The target is a SnoaL-like domain-containing protein from Pseudomonadota.

Target sequence: MTTDDNAHAELHALLENWVSAVRALDVPGITAHYSRDILAFDAVKQLQFKGVDAYARHWSECLQMCTQHTFDMHQLSFESSGDIAFGHYLAYCGGTDQDGVQNASWVRVTVGLRREQGQWKIAHEHYSIPFDPLTGQLLFDARP

Starting nanobody, numbered sequentially along the chain: EVQLVESGGGLVQAGGSLRLSCVASGIEGSLNLMAWYRQPPGNERDWVATILGSVIKYADSVKGRFTVSRDNAKNTLYLQMNSLEPEDTATYYCWDSSNDIWGQGTLVTVSS

Co-folded model of the target and the binder:
């Protein structure tokens, strides 16, 4: 058992707690896992979100667009060295609209993490959806 | 000037009930996504429940015992707490997403 094994356990626990906050629509709980200077690339709206306050507002706006939030991680993997880590996974995420229709799709996620004052924090998130270069359309039907 | 003020806390015996209120004033925008949190003595703040429109989510530890409701005409969020247990002892806070503000808290003490 190495120091890296302990880091992997902590990183998995962090993301599980983060996903629980997402499913609870608990924005303070979501952002508690972020570095104050997080740089986030979401798949929608703005090119980038700089800092936890701007990203918290973006989370609040996005969650208000649906009545229930689905977020299921698949193929989660981490690599770490010292106080730096990165991970990636596929997420099945979305919500239920006003008519009760569930809208969900697969997105790709990369996370960069940094240990700050003894605690792991998410310093970077990158969400993306592939697109068809011939049509310019997002490939919402893409599957693992 | 946006403010959230919690009230309704107090001392109650185990098995009892309390109803907390969170009154919002000076609101800019709509009160849509709001939540209740609690901070037990000497511990970190814990999530209790979230309301977003008609959707309500509860922490497992309070499901079936606590109920969130709101009165939009009074800009008030409620937390009805039934079957209270000593581990429910905490300062309870409400939070509003649109203004990113917290109330000052109201203390609930559940005696055995």
């Amino acid at each position: 058992m190495t120091t890296d094994d302990n880091a992997h356990a902590e990183l998995h626990a962090l993301l599980e707690n983060w996903v629980s906050a997402v499913r609870a629509l608990d924005v303070p709980g979501i952002t508690a896992h972020y570095s104050r200077d997080i740089l986030a690339f979401d798949a929608v709206k703005q090119l980038q979100f700089k800092g936890v306050d701007a990203y918290a507002r973006h989370w609040s706006e996005c969650l208000q667009m649906c009545t229930q939030h689905t977020f299921d991680m698949h193929q989660l993997s981490f690599e770490s060295s010292g106080d730096i880590a990165f991970g990636h996974y596929l997420a099945y995420c979305g919500g239920t609209d006003q008519d009760g229709v569930q809208n969900a799709s697969w997105v790709r996620v990369t996370v960069g993490l940094r240990r700050e004052q003894g605690q792991w924090k998410i310093a970077h998130e990158h969400y993306s959806i592939p697109f068809d270069p011939l049509t310019g359309q997002l490939l919402f039907d893409a599957r693992p | 000037e946006v403010q959230l003020v919690e009230s309704g806390g107090g001392l109650v015996q185990a098995g009892g009930s309390l109803r907390l209120s969170c009154v919002a004033s000076g609101i800019e925008g709509s009160l849509n996504l709001m939540a209740w949190y609690r901070q037990p003595p000497g511990n970190e703040r814990d999530w209790v429940a979230t309301i977003l429109g008609s959707v309500i989510k509860y922490a497992d530890s309070v499901k079936g015992r606590f109920t969130v409701s709101r009165d939009n005409a009074k800009n008030t969020l409620y937390l009805q707490m039934n079957s209270l247990e000593p581990e429910d002892t905490a300062t309870y806070y409400c939070w509003d997403s649109s203004n990113d503000i917290w109330g000052q808290g109201t203390l609930v003490t559940v005696s055995s």

All structures and binding outcomes here are computed predictions, not measurements.

## Step 1: positions 32 and 97

The nanobody receives tyrosine in place of Asn32 (CDR1) and isoleucine in place of Ser97 (CDR3). Both original residues graze target Gln64, and Ser97 also brushes target Ser60. The variant is predicted to bind far worse, with no reliable pose. Larger side chains may crowd this target helix.

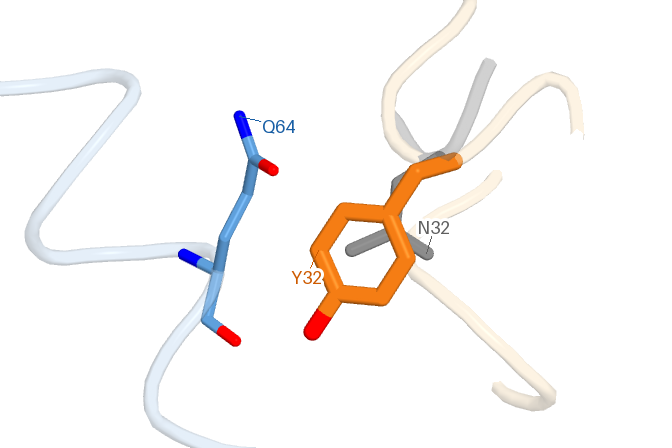
Tyrosine in place of Asn32 near Gln64, overlaid on the earlier pose, with the old side chain gray, the new orange and the target blue. In every panel, a dashed line is a polar contact in that particular model; only those that persist from model to model count as bonds in the text.

## Step 2: positions 50 and 52

CDR2 takes glycine in place of Thr50 and isoleucine in place of Leu52. Thr50 hydrogen-bonds to the target's Ala24 backbone, both rest against its Leu25, and Leu52 also meets its Gln64. A large predicted loss follows, leaving the pose uncertain. Glycine lacks threonine's hydroxyl and isoleucine branches nearer the backbone, so either could spoil the fit.

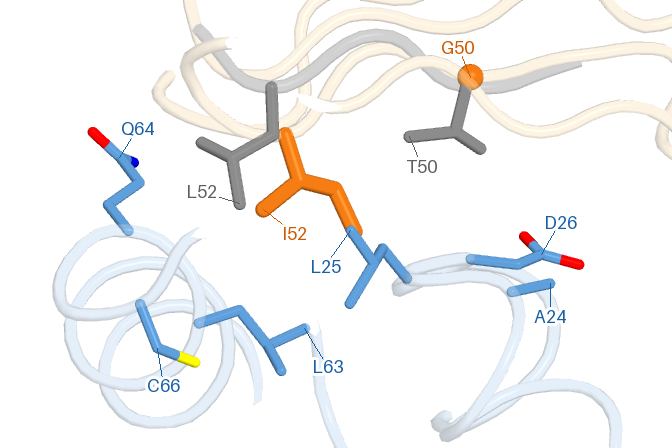
Edits at 50 and 52, overlaid near target Ala24, Leu25 and Gln64.

## Step 3: positions 52 and 95

Next come proline in place of Leu52 and leucine in place of Trp95, whose CDR3 ring covers target Val27 and Pro28. The pair is predicted to weaken binding sharply, and no dependable complex emerges. Both edits remove nonpolar surface, and proline may also distort CDR2.

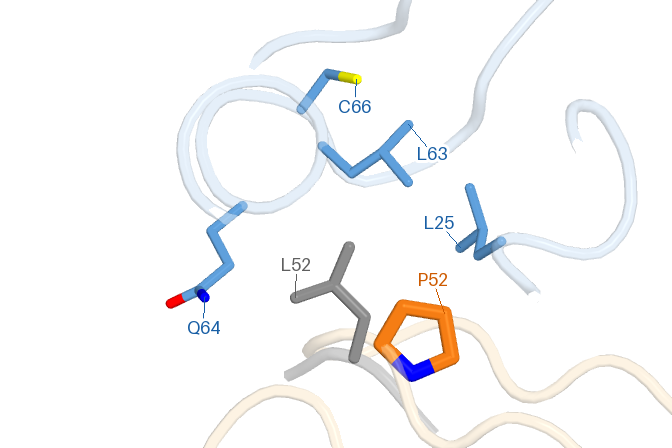
Proline in place of Leu52, overlaid near target Leu25 and Gln64.

## Step 4: positions 50 and 55

This step puts isoleucine in place of Thr50, the partner of target Ala24, and threonine in place of Val55, which leans on target Thr67. It badly underperforms in silico, without a settled pose. Losing the hydroxyl at 50 is a plausible cause, though the edits are not separated.

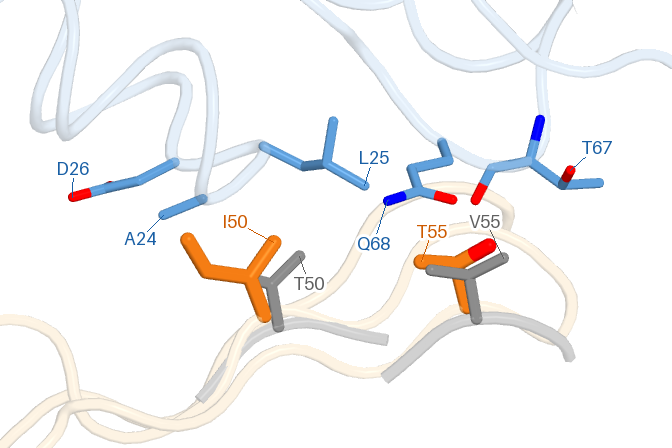
Edits at 50 and 55, overlaid near target Ala24, Leu25 and Thr67.

## Step 5: positions 30, 33 and 97

The edits are glycine in place of Ser30, asparagine in place of Leu33 and alanine in place of Ser97. Ser30 has no lasting contact, Leu33 presses against target Gln64, and Ser97 only skims the target. Together they are predicted to be very harmful, and the binder's placement becomes unclear. A short polar residue at 33 may cover Gln64 poorly.

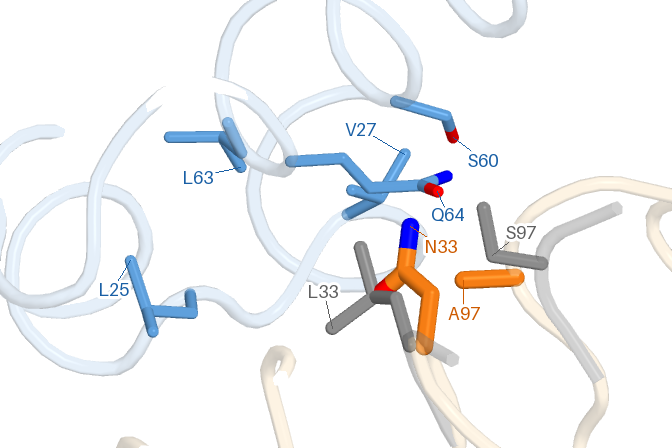
Edits at 33 and 97, overlaid near target Ser60 and Gln64.

## Step 6: positions 52 and 99

Here the binder gets glutamine in place of Leu52, which lies against target Leu25 and Gln64, and aspartate in place of Asn99, a CDR3 residue without steady contacts. The result is predicted to bind better and becomes the current lead.

Gln52 keeps leucine's contacts and hydrogen-bonds to the target backbone at Leu63, Gln64, Cys66 and Thr67. Binder Asn32 and Lys57 gain bonds to the backbone of target Gln64 and Arg23, respectively. Glutamine's amide probably suits the backbone exposed where a helix ends, although Asp99, still without a partner, may contribute indirectly.

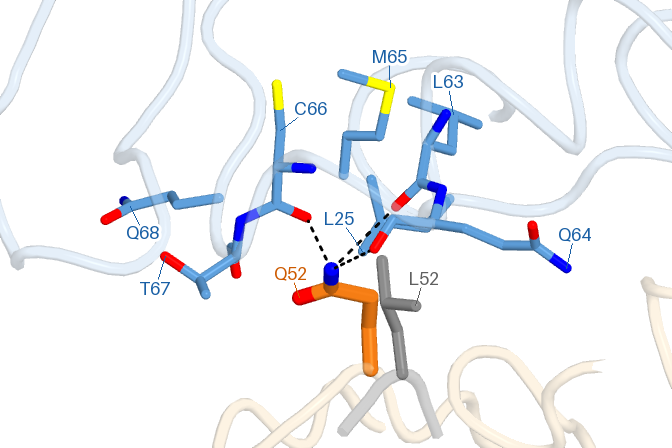
Glutamine in place of Leu52 beside target Leu25 and Leu63 through Gln68.

## Step 7: positions 32 and 52

Serine in place of Asn32 accompanies proline in place of Gln52. Both outgoing residues bond to the target backbone around Gln64. The predicted loss against the current lead is large, with no trustworthy pose. Serine may be too short to reach, and proline cannot donate hydrogen bonds.

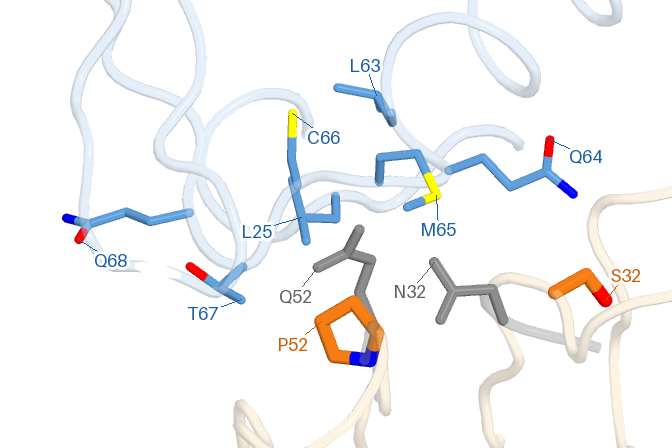
Edits at 32 and 52 near target Leu25, Gln64 and Thr67.

## Step 8: another pairing at 32 and 52

The same backbone-binding positions now take threonine in place of Asn32 and tyrosine in place of Gln52. This variant is predicted to bind much worse, and its pose is unresolved. Threonine may lack the reach, or tyrosine's ring may be too bulky.

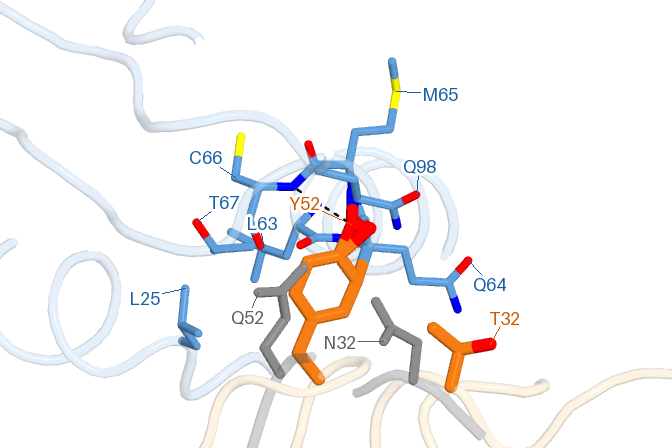
Threonine at 32 and tyrosine at 52 near target Leu25, Gln64 and Cys66.

## Step 9: positions 52 and 100

Leucine in place of Gln52 restores the original residue at the site bonded to the target backbone. It comes with leucine in place of Asp100, a CDR3 residue lacking stable contacts. The combination is predicted to strengthen binding greatly and is the new lead.

Leu100 lies against target Ala56 and Arg57, and Leu52 against target Leu25, Leu63 and Gln64. The backbone bonds gained in step 6 disappear, but binder Asn32 now bonds to the Gln64 side chain, and binder Leu33 shifts from target Leu63 to Ser60. Since Leu52 was present at the start, the likeliest explanation is Leu100 burying alanine's methyl group and the nonpolar stem of arginine.

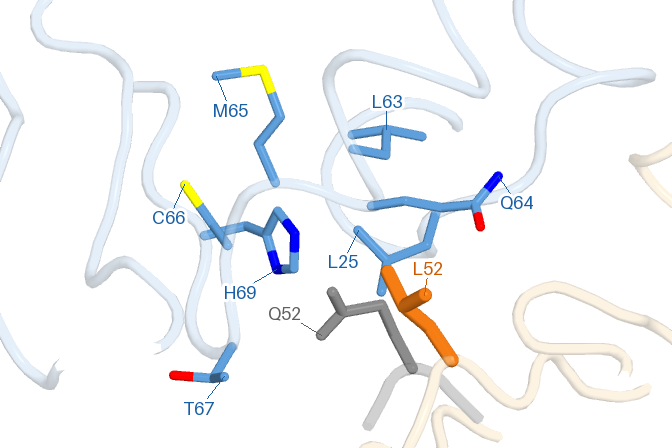
Leucine in place of Gln52 beside target Leu25, Leu63 and Gln64.

## Step 10: positions 33, 57 and 100

This variant has histidine in place of Leu33, tryptophan in place of Lys57 and glutamine in place of Leu100. On the target, Leu33 touches Ser60 and Gln64, Lys57 touches Ala24 and Leu25, and Leu100 touches Ala56 and Arg57. It heavily underperforms the current lead in silico and finds no convincing pose. Losing the leucines could be responsible, as could tryptophan's bulk.

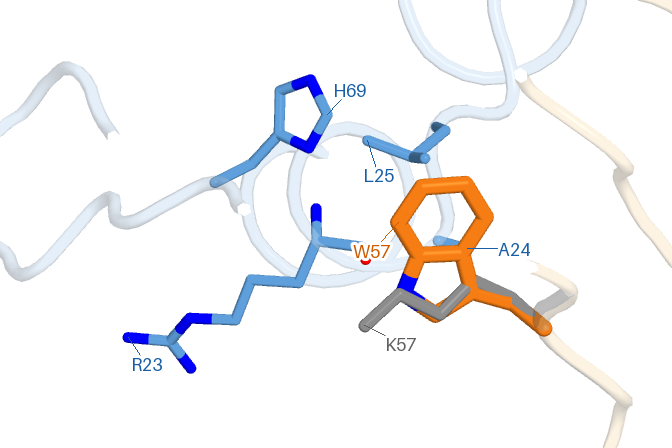
Tryptophan in place of Lys57, overlaid near target Arg23, Ala24 and Leu25.

## Step 11: positions 50 and 100

Alanine in place of Thr50, which bonds to target Ala24, joins valine in place of Leu100, which covers target Ala56 and Arg57. The edits are predicted to be very harmful.

Val100 keeps both partners, but Ala50 loses the hydrogen bond and only grazes Ala24 and Leu25. Binder Leu33 and Leu52 lose target Ser60 and Leu63, respectively, and new bonds to target Arg23 and Gln64 apparently fail to compensate. Every replacement of Thr50 has accompanied a large predicted loss, suggesting that its hydroxyl matters.

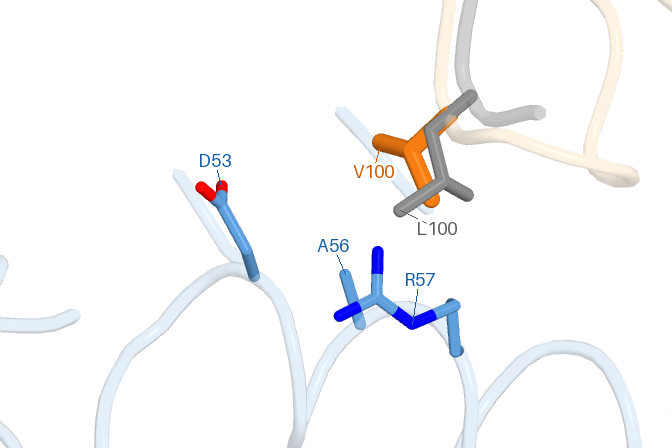
Valine in place of Leu100 beside target Asp53, Ala56 and Arg57.

## Step 12: positions 55 and 57

CDR2 receives isoleucine in place of Val55, now only skimming target Leu25 and Thr67, and arginine in place of Lys57, which rests on target Ala24 and Leu25. The variant is predicted to bind worse. Ile55 settles against Thr67 and Arg57 keeps lysine's partners, so the contacts do not explain the decline.

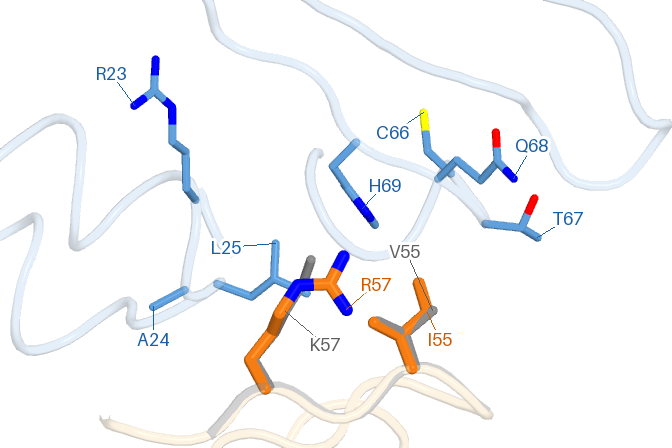
Edits at 55 and 57 near target Ala24, Leu25 and Thr67.

## Step 13: positions 33 and 55

The binder takes tyrosine in place of Leu33, beside target Ser60 and Gln64, and tyrosine in place of Val55, lightly touching target Leu25 and Thr67. The outcome is a predicted loss.

Tyr33 adds a bond to the target's Leu25 backbone, Tyr55 spreads over target Leu25, Thr67 and Gln68, and bonds form to target Arg23 and Ser60. However, binder Asn32 loses its bond to Gln64, Leu52 loses Leu63, and Lys57 loses Leu25. The rings may displace neighbors that already fit well.

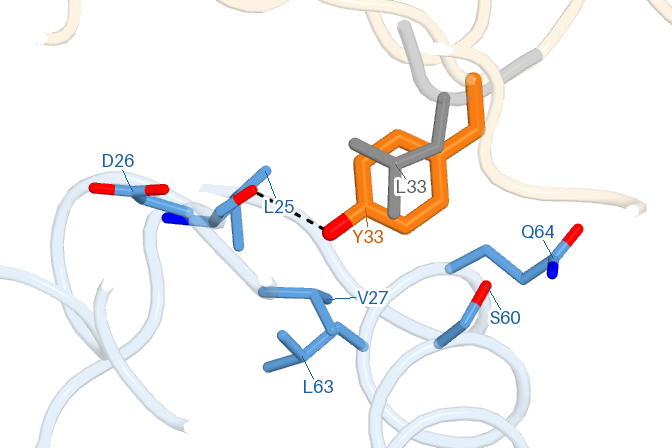
Tyrosine in place of Leu33 near target Leu25, Ser60 and Gln64.

## Step 14: positions 54, 55 and 97

The edits are aspartate in place of Ser54, threonine in place of Val55 and alanine in place of Ser97. Ser54 has no regular partner, Val55 grazes target Leu25 and Thr67, and Ser97 grazes target Ser60 and Gln64. This set outperforms the current lead in silico and replaces it.

Thr55 hydrogen-bonds to the target's Thr67 backbone, plausibly the benefit of adding a hydroxyl while keeping valine's shape. Asp54 and Ala97 add no contacts, and binder Leu33 loses target Ser60, but no edit is isolated. Thr55 and Ala97 also appeared in steps 4 and 5, pointing suspicion at their companion edits there.

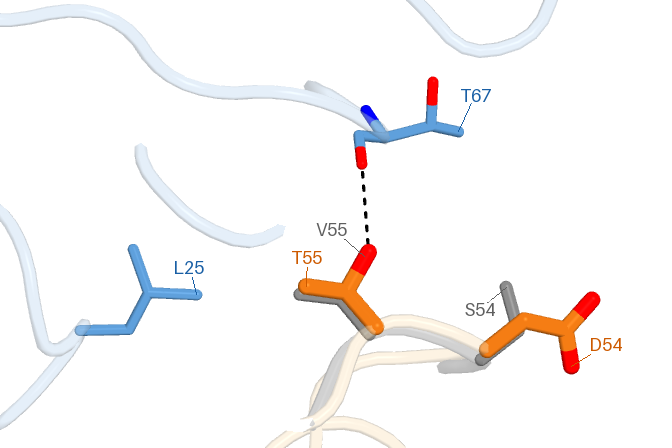
Edits at 54 and 55 near target Leu25 and Thr67.

## Step 15: positions 32 and 95

Leucine in place of Asn32, which bonds to target Gln64, is paired with serine in place of Trp95, which covers target Val27 and Pro28. Binding is predicted to weaken severely, with no credible pose. Leucine cannot make that bond, and serine would probably leave the nonpolar patch exposed.

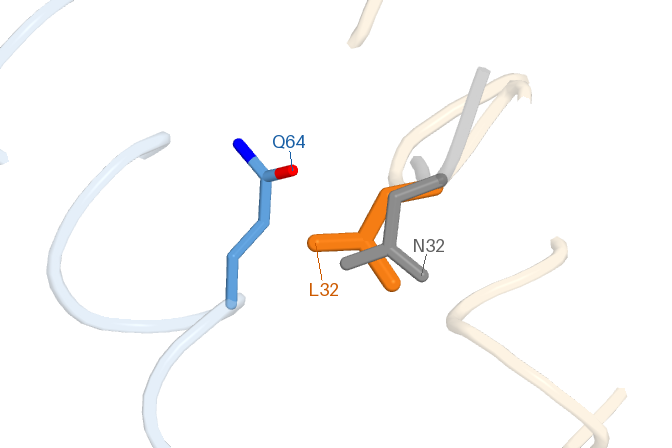
Leucine in place of Asn32, overlaid near target Gln64.

## What the predictions favor

The best design comes from step 14. It carries Asp54, Thr55, Ala97, Asp99 and Leu100, has a confidently modeled interface, and is predicted to bind far better than the start.

Final sequence: EVQLVESGGGLVQAGGSLRLSCVASGIEGSLNLMAWYRQPPGNERDWVATILGDTIKYADSVKGRFTVSRDNAKNTLYLQMNSLEPEDTATYYCWDASDLIWGQGTLVTVSS

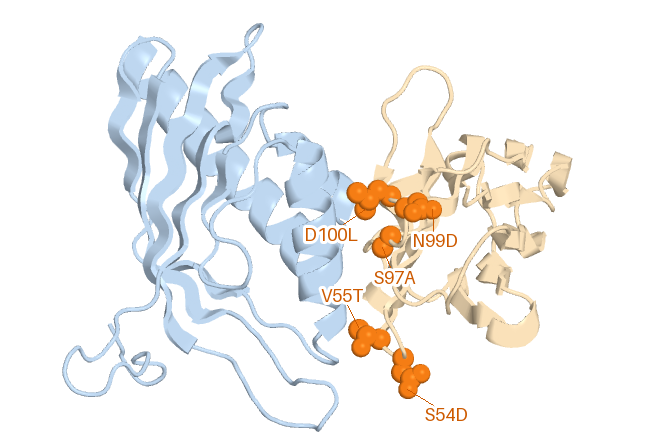
The final complex, with the target pale blue, the binder pale orange and changed side chains as orange spheres.

The predictions favor aromatic cover over the target's Ala24 to Pro28 stretch, supplied by binder Trp95 and the unedited framework residues Tyr37, Trp47 and Trp102, with Tyr37 also bonding to target Asp26. They favor binder leucines at 33 and 52 around target Gln64 and at 100 against target Ala56 and Arg57, with Lys57 of the binder lying along target Ala24 and Leu25. Compact polar side chains supply further hydrogen bonds: binder Thr50 and Thr55 to the target's Ala24 and Thr67 backbones, and Asn32 to its Gln64.

Although combined edits leave individual effects uncertain, the predictions argue against removing the hydroxyl at 50, shrinking Trp95, replacing Asn32, placing proline at 52 or adding bulky rings in CDR1 and CDR2. Extra contacts appear worthwhile only when the surrounding fit stays largely intact.